Side-chain choices in a minibinder against a DUF3047 protein

A binder for this site on the DUF3047 domain-containing protein from Colletotrichum had to cover aromatic and aliphatic side chains while accommodating the charged groups scattered among them. Nonpolar surfaces reward burial, whereas charges removed from water need partners, and much of this mixed surface lay on loops.

The target sequence was: MPWSIARLSLLLALVYLCANGQAREVIGYRVTSKGEAEAINERNVPSRSELFDSKTGNQIGNGVHLVSKPGGWMEIPFRPNWHCVFKADKEKLRAATKLWIPSNQWWSKDTDIRQYIRRYGDPDETLRFSYIDKWKKGKTLQMVIPTEMINKNTLDIFAKCFPSKAELMAYENKKVSWLSWKIIGLPS

The starting design, a 90-residue minibinder, was: MEFSEEKIDEFVDELLEFARSDNLRYQGKDGKIYSVSKEELKKLIKENSEEWKEASKKVDERLEKEGLGPLENHNIALLIAKEFLRRVLK

Modelled complex:
Amino acid sequence: MPWSIARLSLLLALVYLCANGQAREVIGYRVTSKGEAEAINERNVPSRSELFDSKTGNQIGNGVHLVSKPGGWMEIPFRPNWHCVFKADKEKLRAATKLWIPSNQWWSKDTDIRQYIRRYGDPDETLRFSYIDKWKKGKTLQMVIPTEMINKNTLDIFAKCFPSKAELMAYENKKVSWLSWKIIGLPS
Amino acid sequence: MEFSEEKIDEFVDELLEFARSDNLRYQGKDGKIYSVSKEELKKLIKENSEEWKEASKKVDERLEKEGLGPLENHNIALLIAKEFLRRVLK
């Protein structure tokens, strides 16, 4: 009897520790330039200049764009394309406000999208989600981490980049199921 | 580095999705604005890969000189496509 109780208690402790052992989880993937990839790999932390935000039209506003699986956004023909994985602290990720950006907000100025987000949370600390405006359903999803959230590293991100998709997939191959996350609103 | 025709087609589709247009607008050497269809861009890239590589080098040199470090691939891709079109068309 005492030995059986001790073994059960040890087993329960091991299961508890394994269930709570992961400090970070995969949140998404990015395809990028050699320059950004090397900068990320120096300290395994991403950053984002606001100058880049003003140079592009973004479907759901300014920030770092991720897709949910390796081989994400476009590769540029005839040049190096680096592949990155982003991992966030589990507890900080769980605590973050997450919001589907509805199609009537797509391609609006970031200031208008931020005003919409204020109904639900702080625009600088709210993760933004949508389908990529190409097909309605069954298509590629995106997550945008706002520029300030990246630069403050609110999610305690660990990021790592590889010179090819194959090398990334040998390191990490998990597909992220954003549809299973607690995200405010309806998928669009 | 070689890209299949299918990969070039996918790239152009994604690029034009980012640009929110069926056509890519670019400024020609004469300063005027021209427009190229998605299908024409696909054909041009497939037929002019060396000019694409040169356009890519030119954009990288410009970004380095301007101190605009790492940009998003889709932003860099737009710059390259516009430079490319200026080289092969106008």
């Amino acid at each position: 009897m005492p030995w059986s109780i001790a073994r059960l208690s040890l087993l329960l402790a091991l299961v508890y520790l394994c269930a709570n052992g992961q400090a970070r989880e995969v949140i998404g993937y990015r395809v990028t330039s050699k320059g950004e990839a090397e900068a990320i790999n120096e300290r395994n932390v991403p950053s984002r200049s606001e100058l880049f935000d003003s140079k592009t039209g973004n479907q759901i506003g300014n920030g770092v764009h991720l897709v949910s699986k390796p081989g994400g956004w476009m590769e540029i023909p005839f040049r190096p394309n680096w592949h990155c994985v982003f991992k966030a602290d589990k507890e900080k990720l769980r605590a973050a406000t997450k919001l589907w950006i509805p199609s009537n907000q797509w391609w609006s100025k970031d200031t208008d999208i931020r005003q919409y987000i204020r109904r639900y949370g702080d625009p600088d600390e709210t993760l933004r989600f949508s389908y990529i405006d190409k097909w309605k359903k069954g298509k590629t999803l995106q997550m945008v981490i706002p520029t300030e959230m990246i630069n403050k590293n609110t999610l305690d991100i660990f990021a790592k980049c590889f010179p090819s998709k194959a090398e990334l997939m040998a390191y990490e191959n998990k597909k992220v199921s954003w549809l299973s996350w607690k995200i405010i609103g309806l998928p669009s | 580095m070689e890209f299949s025709e299918e990969k070039i087609d996918e790239f152009v589709d994604e690029l034009l999705e980012f640009a929110r247009s069926d056509n890519l607008r670019y400024q020609g050497k004469d300063g005027k604005i021209y427009s190229v269809s998605k299908e024409e861009l696909k054909k041009l890239i497939k037929e002019n890969s060396e000019e694409w590589k040169e356009a890519s080098k030119k954009v990288d040199e410009r970004l380095e000189k301007e101190g605009l470090g790492p940009l998003e691939n889709h932003n860099i891709a737009l710059l390259i496509a516009k430079e490319f079109l200026r080289r092969v068309l106008k």

All structures were computer predictions, and effects on binding were estimated from those models rather than measured. Initially, the binder's Phe3, Phe11, Trp52 and fourth helix gathered around the target loop running from Trp73 to Asn81. The binder's Asp60 paired with target Arg79, and its Glu72 with target Arg30 and Arg48.

The first candidate, P70D, left predicted binding essentially unchanged. The binder's loop proline had rested against target Gly35 and Glu36, and the aspartate lay against Glu36 and Phe52 instead. One contact replaced another, and the new carboxylate found no salt-bridge partner.

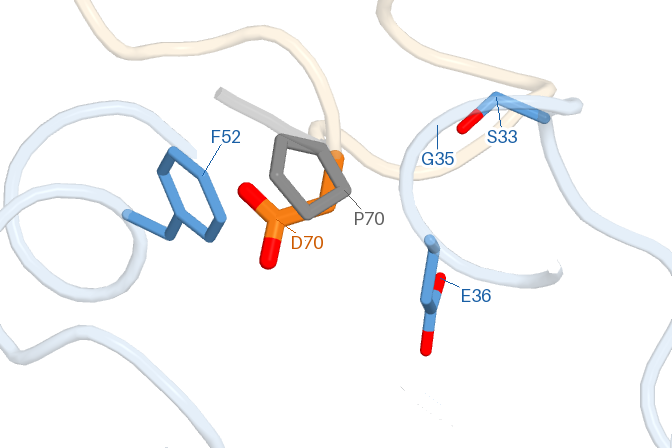
P70D is shown with target Ser33, Gly35, Glu36 and Phe52, with the old side chain gray, the new one orange and target residues blue. Only one of the repeated predictions is pictured each time, with dashes for its possible hydrogen bonds; a bond that most other predictions lack is treated as absent in the text.

E2L likewise made no appreciable difference to the calculation. Near the binder's amino terminus, both glutamate and leucine only grazed target Phe78. A hydrophobic side chain probably offers little where it cannot be buried.

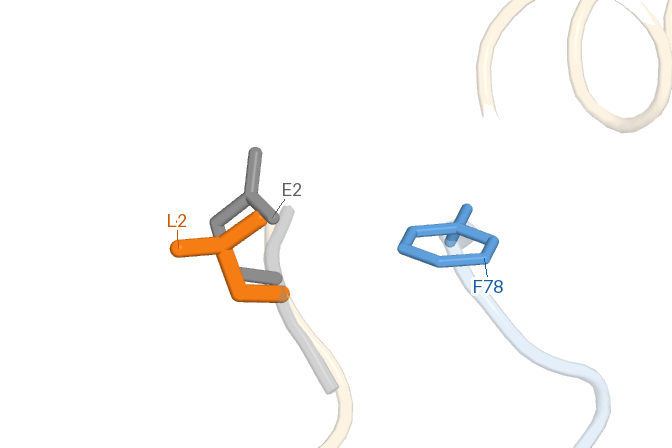
E2L is shown beside target Phe78.

K53L, in the binder's third helix, was also predicted to be neutral. Lysine had lain against target Phe78, which the shorter leucine scarcely reached. The methylene chain of a lysine can itself cover an aromatic ring, so removing its charge need not improve packing. The starting design remained the current lead.

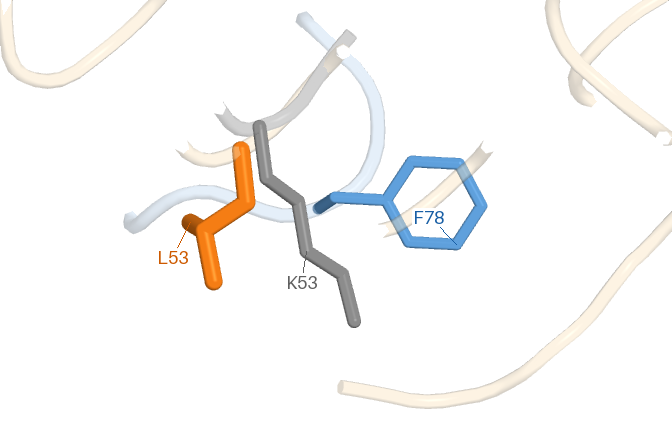
K53L is shown beside target Phe78.

S49E, one turn earlier in that helix, was predicted to strengthen binding and became the current lead. Serine and glutamate both touched target Phe78. Elsewhere, binder Phe18 gained contact with target Trp135, while binder Asn73 lost a hydrogen bond to the backbone of target Ser33. Glutamate's greater length and helix propensity may have helped, but the contacts gave no clear explanation.

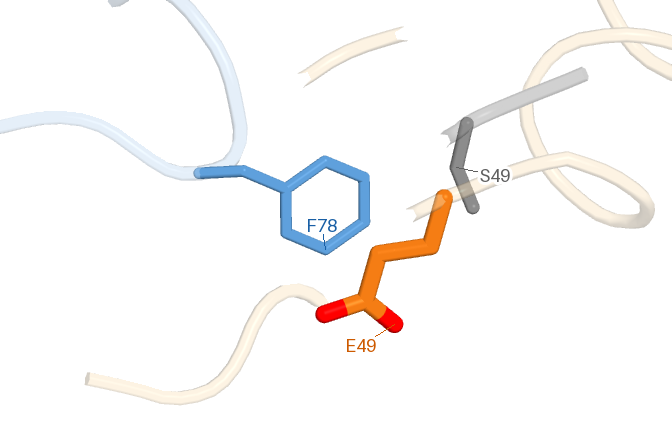
S49E is shown beside target Phe78.

E17D, in the binder's first helix, brought a predicted gain and was carried forward. Glutamate had touched target Trp135 and hydrogen-bonded to it and to the backbone of Lys136. Aspartate gave up those bonds and settled against target Lys134 and Trp135. The shorter acid may have fitted this lysine-rich loop more closely; listing hydrogen bonds alone would have suggested the opposite outcome.

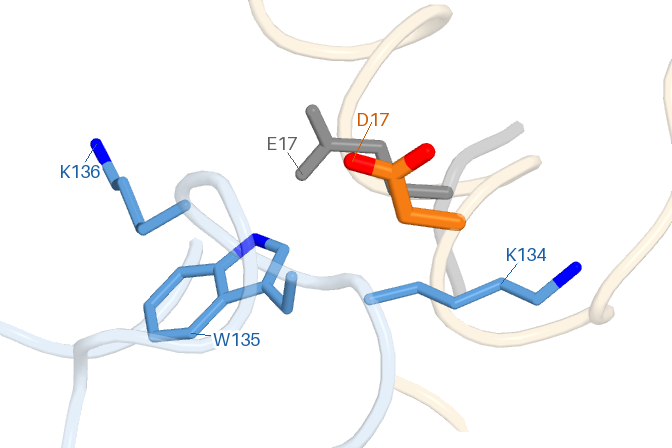
E17D is shown with target Lys134, Trp135 and Lys136.

The combination of R20F, S56A and D60A was predicted to bind far worse, and no reliable binding arrangement emerged. In the current lead, the binder's loop residue Arg20 touched target Trp107, while Ser56 and Asp60 in its third helix held target Arg79 through a hydrogen bond and a salt bridge. Alanine can supply neither interaction. Depriving Arg79 of these partners was a plausible cause, although the three substitutions could not be separated.

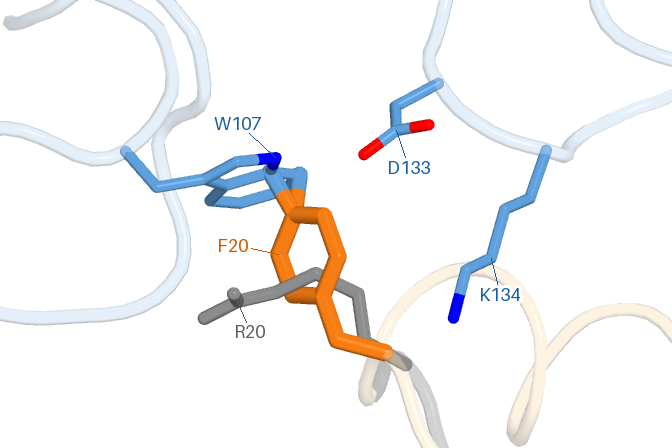
R20F is shown with target Trp107, Asp133 and Lys134.

With F3Y, predicted binding stayed about level. The binder's Phe3 had covered target Ile76, Pro77 and Phe78. Tyrosine kept the latter two and added hydrogen bonds to target Asn81 and the backbone of Arg79, while binder His74 lost contact with target Trp73. The new bonds may merely have offset the lost packing, and the substitution was not kept.

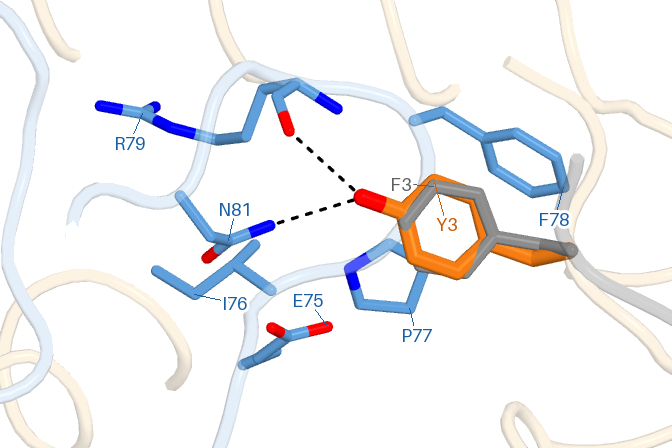
F3Y is shown with target Ile76, Pro77, Phe78, Arg79 and Asn81.

P70D, now placed in the lead carrying S49E and E17D, was predicted to weaken binding. Like the proline, the aspartate touched target Glu36 and Phe52, and its backbone added a hydrogen bond to target Arg30. This time, however, its carboxylate lay close to that of Glu36. Repulsion, not evident in the earlier model, may explain the different result.

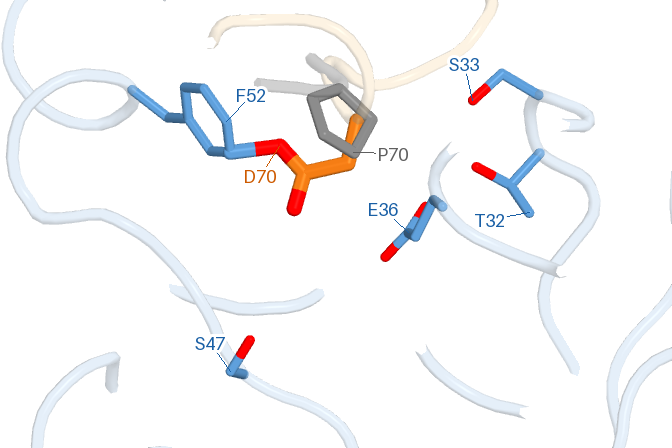
P70D is shown with target Thr32, Ser33, Glu36 and Phe52.

G67P, in the same binder loop, was disfavored by the calculation. Glycine had only brushed target Leu51 and Phe52, and proline made no consistent contact; binder His74 also lost its contact with target Trp73. Since so little direct contact was at stake, the likelier cause was proline's restriction of a backbone that glycine had left free to turn.

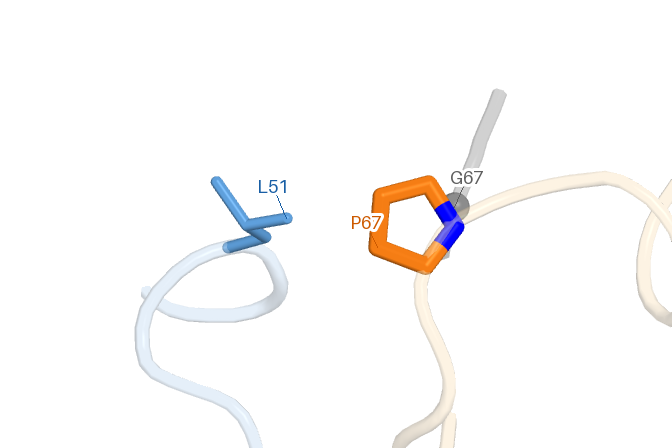
G67P is shown beside target Leu51.

D60Y produced a large predicted loss. The binder's tyrosine still lay against target Arg79, but the salt bridge was gone, as were the contacts of binder Phe11 with target Ile76 and binder Ile80 with target Arg79. An aromatic ring can associate with arginine, yet here it appeared a poor replacement for a compact negative charge. This agreed with the earlier candidate containing D60A, though tyrosine's bulk may also have contributed.

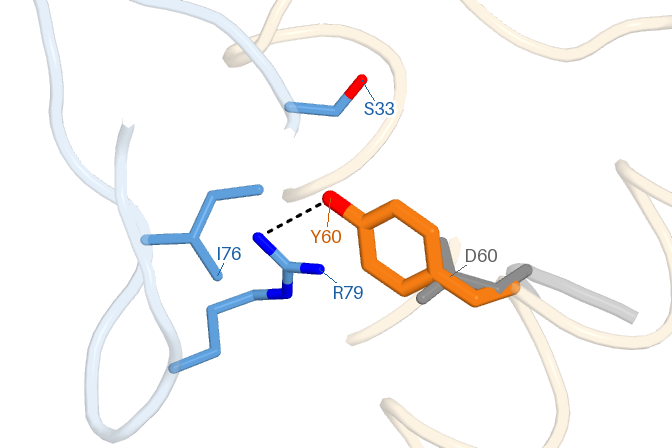
D60Y is shown with target Ser33, Ile76 and Arg79.

Predicted binding was weaker with E72Q. In the loop before the binder's fourth helix, glutamate had formed salt bridges with target Arg30 and Arg48, besides touching and hydrogen-bonding to target His65. Glutamine retained only the hydrogen bond. Because the two side chains are nearly the same size, the comparison pointed to charge as the useful property.

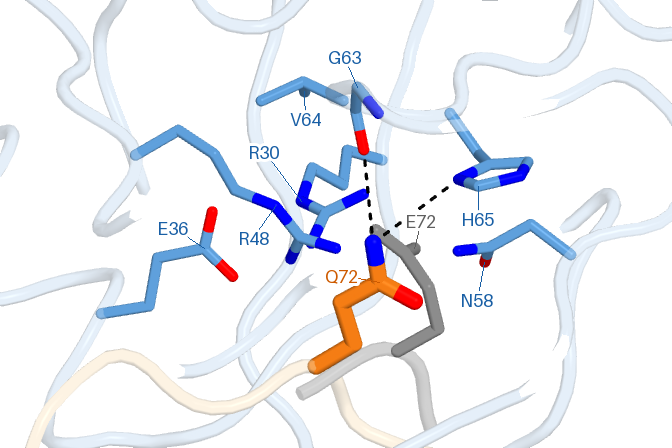
E72Q is shown with target Arg30, Arg48 and His65.

Together, F3Y, R20K and N73Q were predicted to bind better, and all three entered the current lead. The binder's Tyr3 again exchanged contact with target Ile76 for a hydrogen bond to Asn81. Lys20 left target Trp107, which the arginine had touched, to lie along Asp133, Lys134 and Trp135 and form a salt bridge with Asp133. Nearby, binder Asp17 gained a salt bridge with target Lys134 and hydrogen bonds to that loop's backbone.

In the fourth helix, Gln73 preserved the asparagine's contact with target Ile76 and its hydrogen bond to the Met74 backbone. The longer amide also reached target Val31, Thr32 and Trp73 and hydrogen-bonded to Asn81. F3Y alone had been neutral, which suggested that the other substitutions mattered, but neither was tested separately.

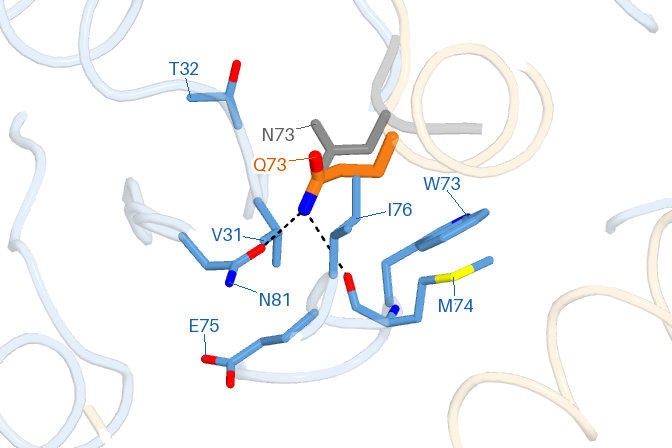
N73Q is shown with target Val31, Thr32, Trp73, Met74, Ile76 and Asn81.

A candidate combining G69I, P70D and N75Q showed no clear predicted change and was set aside. Where glycine had skimmed target Phe52, binder Ile69 touched Gly35 and made a backbone hydrogen bond to Ser33. Binder Gln75 reached target Thr56, whereas asparagine had only grazed Gly57. Binder Asp70 added hydrogen bonds to target Arg30, Arg48 and Ser49, but again approached the like charge of Glu36, and binder Asp17 lost its salt bridge. Gains and penalties may have cancelled.

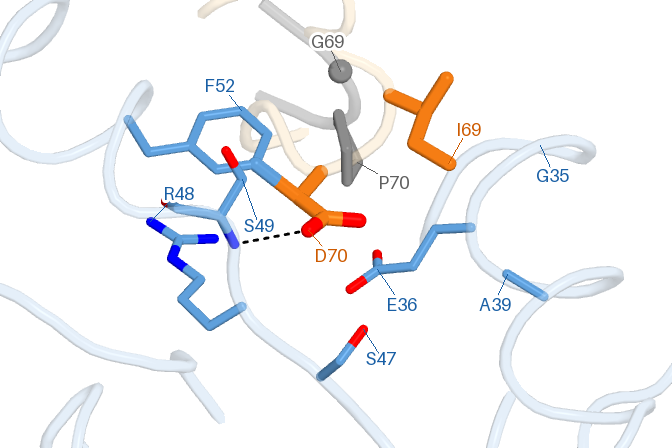
P70D and G69I are shown with target Gly35, Glu36, Arg48, Ser49 and Phe52.

E10K, S21H and P70D together gave a predicted loss. In the binder's first helix, Glu10 had made no lasting contact, but lysine brought a positive charge near target Lys136. The binder's His21 lost the serine's marginal contact with target Trp135, and its Asp70 again sat near target Glu36. Binder Asp17 also parted from target Lys134. Repulsion at either site could have contributed, but no single substitution could be blamed.

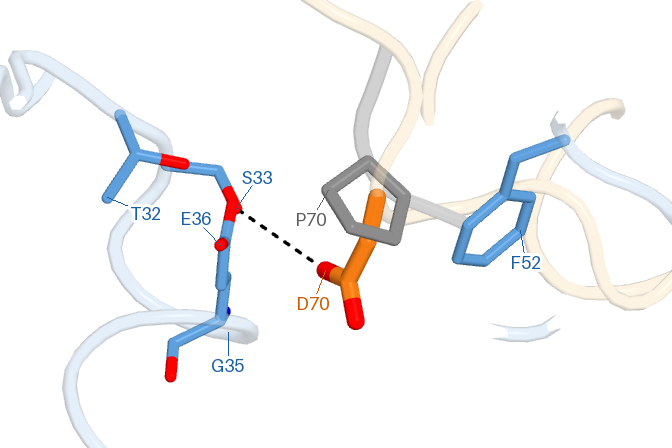
P70D is shown with target Gly35, Glu36 and Phe52.

W52I, in the binder's third helix, was predicted to weaken binding. Tryptophan had covered target Pro77 and Phe78 and hydrogen-bonded to the Pro77 backbone. Isoleucine, smaller and lacking the indole NH, touched only Phe78, and binder Glu49 and Lys53 both lost contact with that ring. Hydrophobicity alone apparently could not replace tryptophan's breadth and hydrogen bonding.

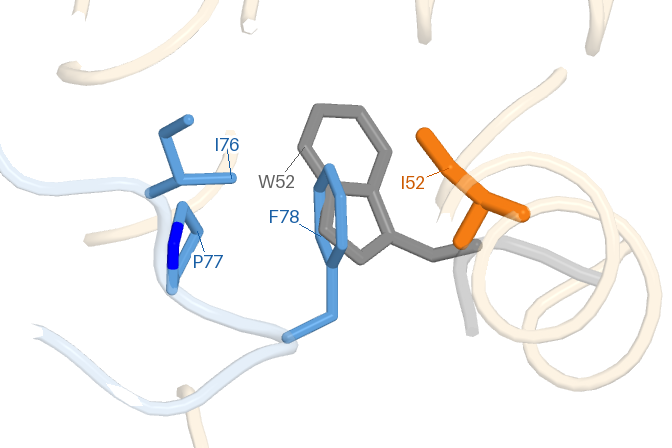
W52I is shown with target Ile76, Pro77 and Phe78.

The best design overall carried F3Y, E17D, R20K, S49E and N73Q. It was predicted to bind far better than the starting design, and its interface was modelled with confidence.

Its sequence was: MEYSEEKIDEFVDELLDFAKSDNLRYQGKDGKIYSVSKEELKKLIKENEEEWKEASKKVDERLEKEGLGPLEQHNIALLIAKEFLRRVLK

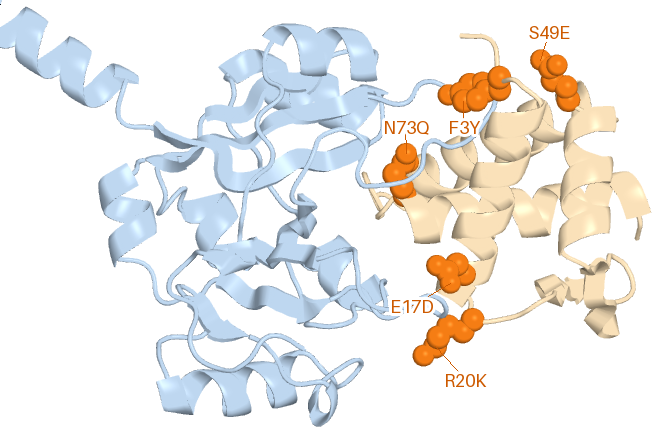
The final complex is shown with the target pale blue, the binder pale orange and the side chains that differ from the start as orange spheres.

Taken together, the predictions favored broad nonpolar coverage of the target's Trp73 to Phe78 segment, bordered by matched charges. Coverage came from binder Trp52, an aromatic residue at position 3, and the unvaried Ile8, Phe11, Phe18, Ile76, Ala77 and Ile80, with glutamate preferred to serine at 49. The clearest charge preferences were binder Asp60 facing target Arg79 and binder Glu72 facing target Arg30 and Arg48. The short acid Asp17 was favored against the target's Lys134 to Lys136 loop, while Lys20 beside target Asp133 and Gln73 reaching target Asn81 were supported only as part of a combination. Leucine at binder positions 2 or 53 added nothing. The calculations argued against removing the acids at 60 or 72, shrinking Trp52, placing proline at 67 and, less firmly, bringing like charges close to target Glu36 or Lys136.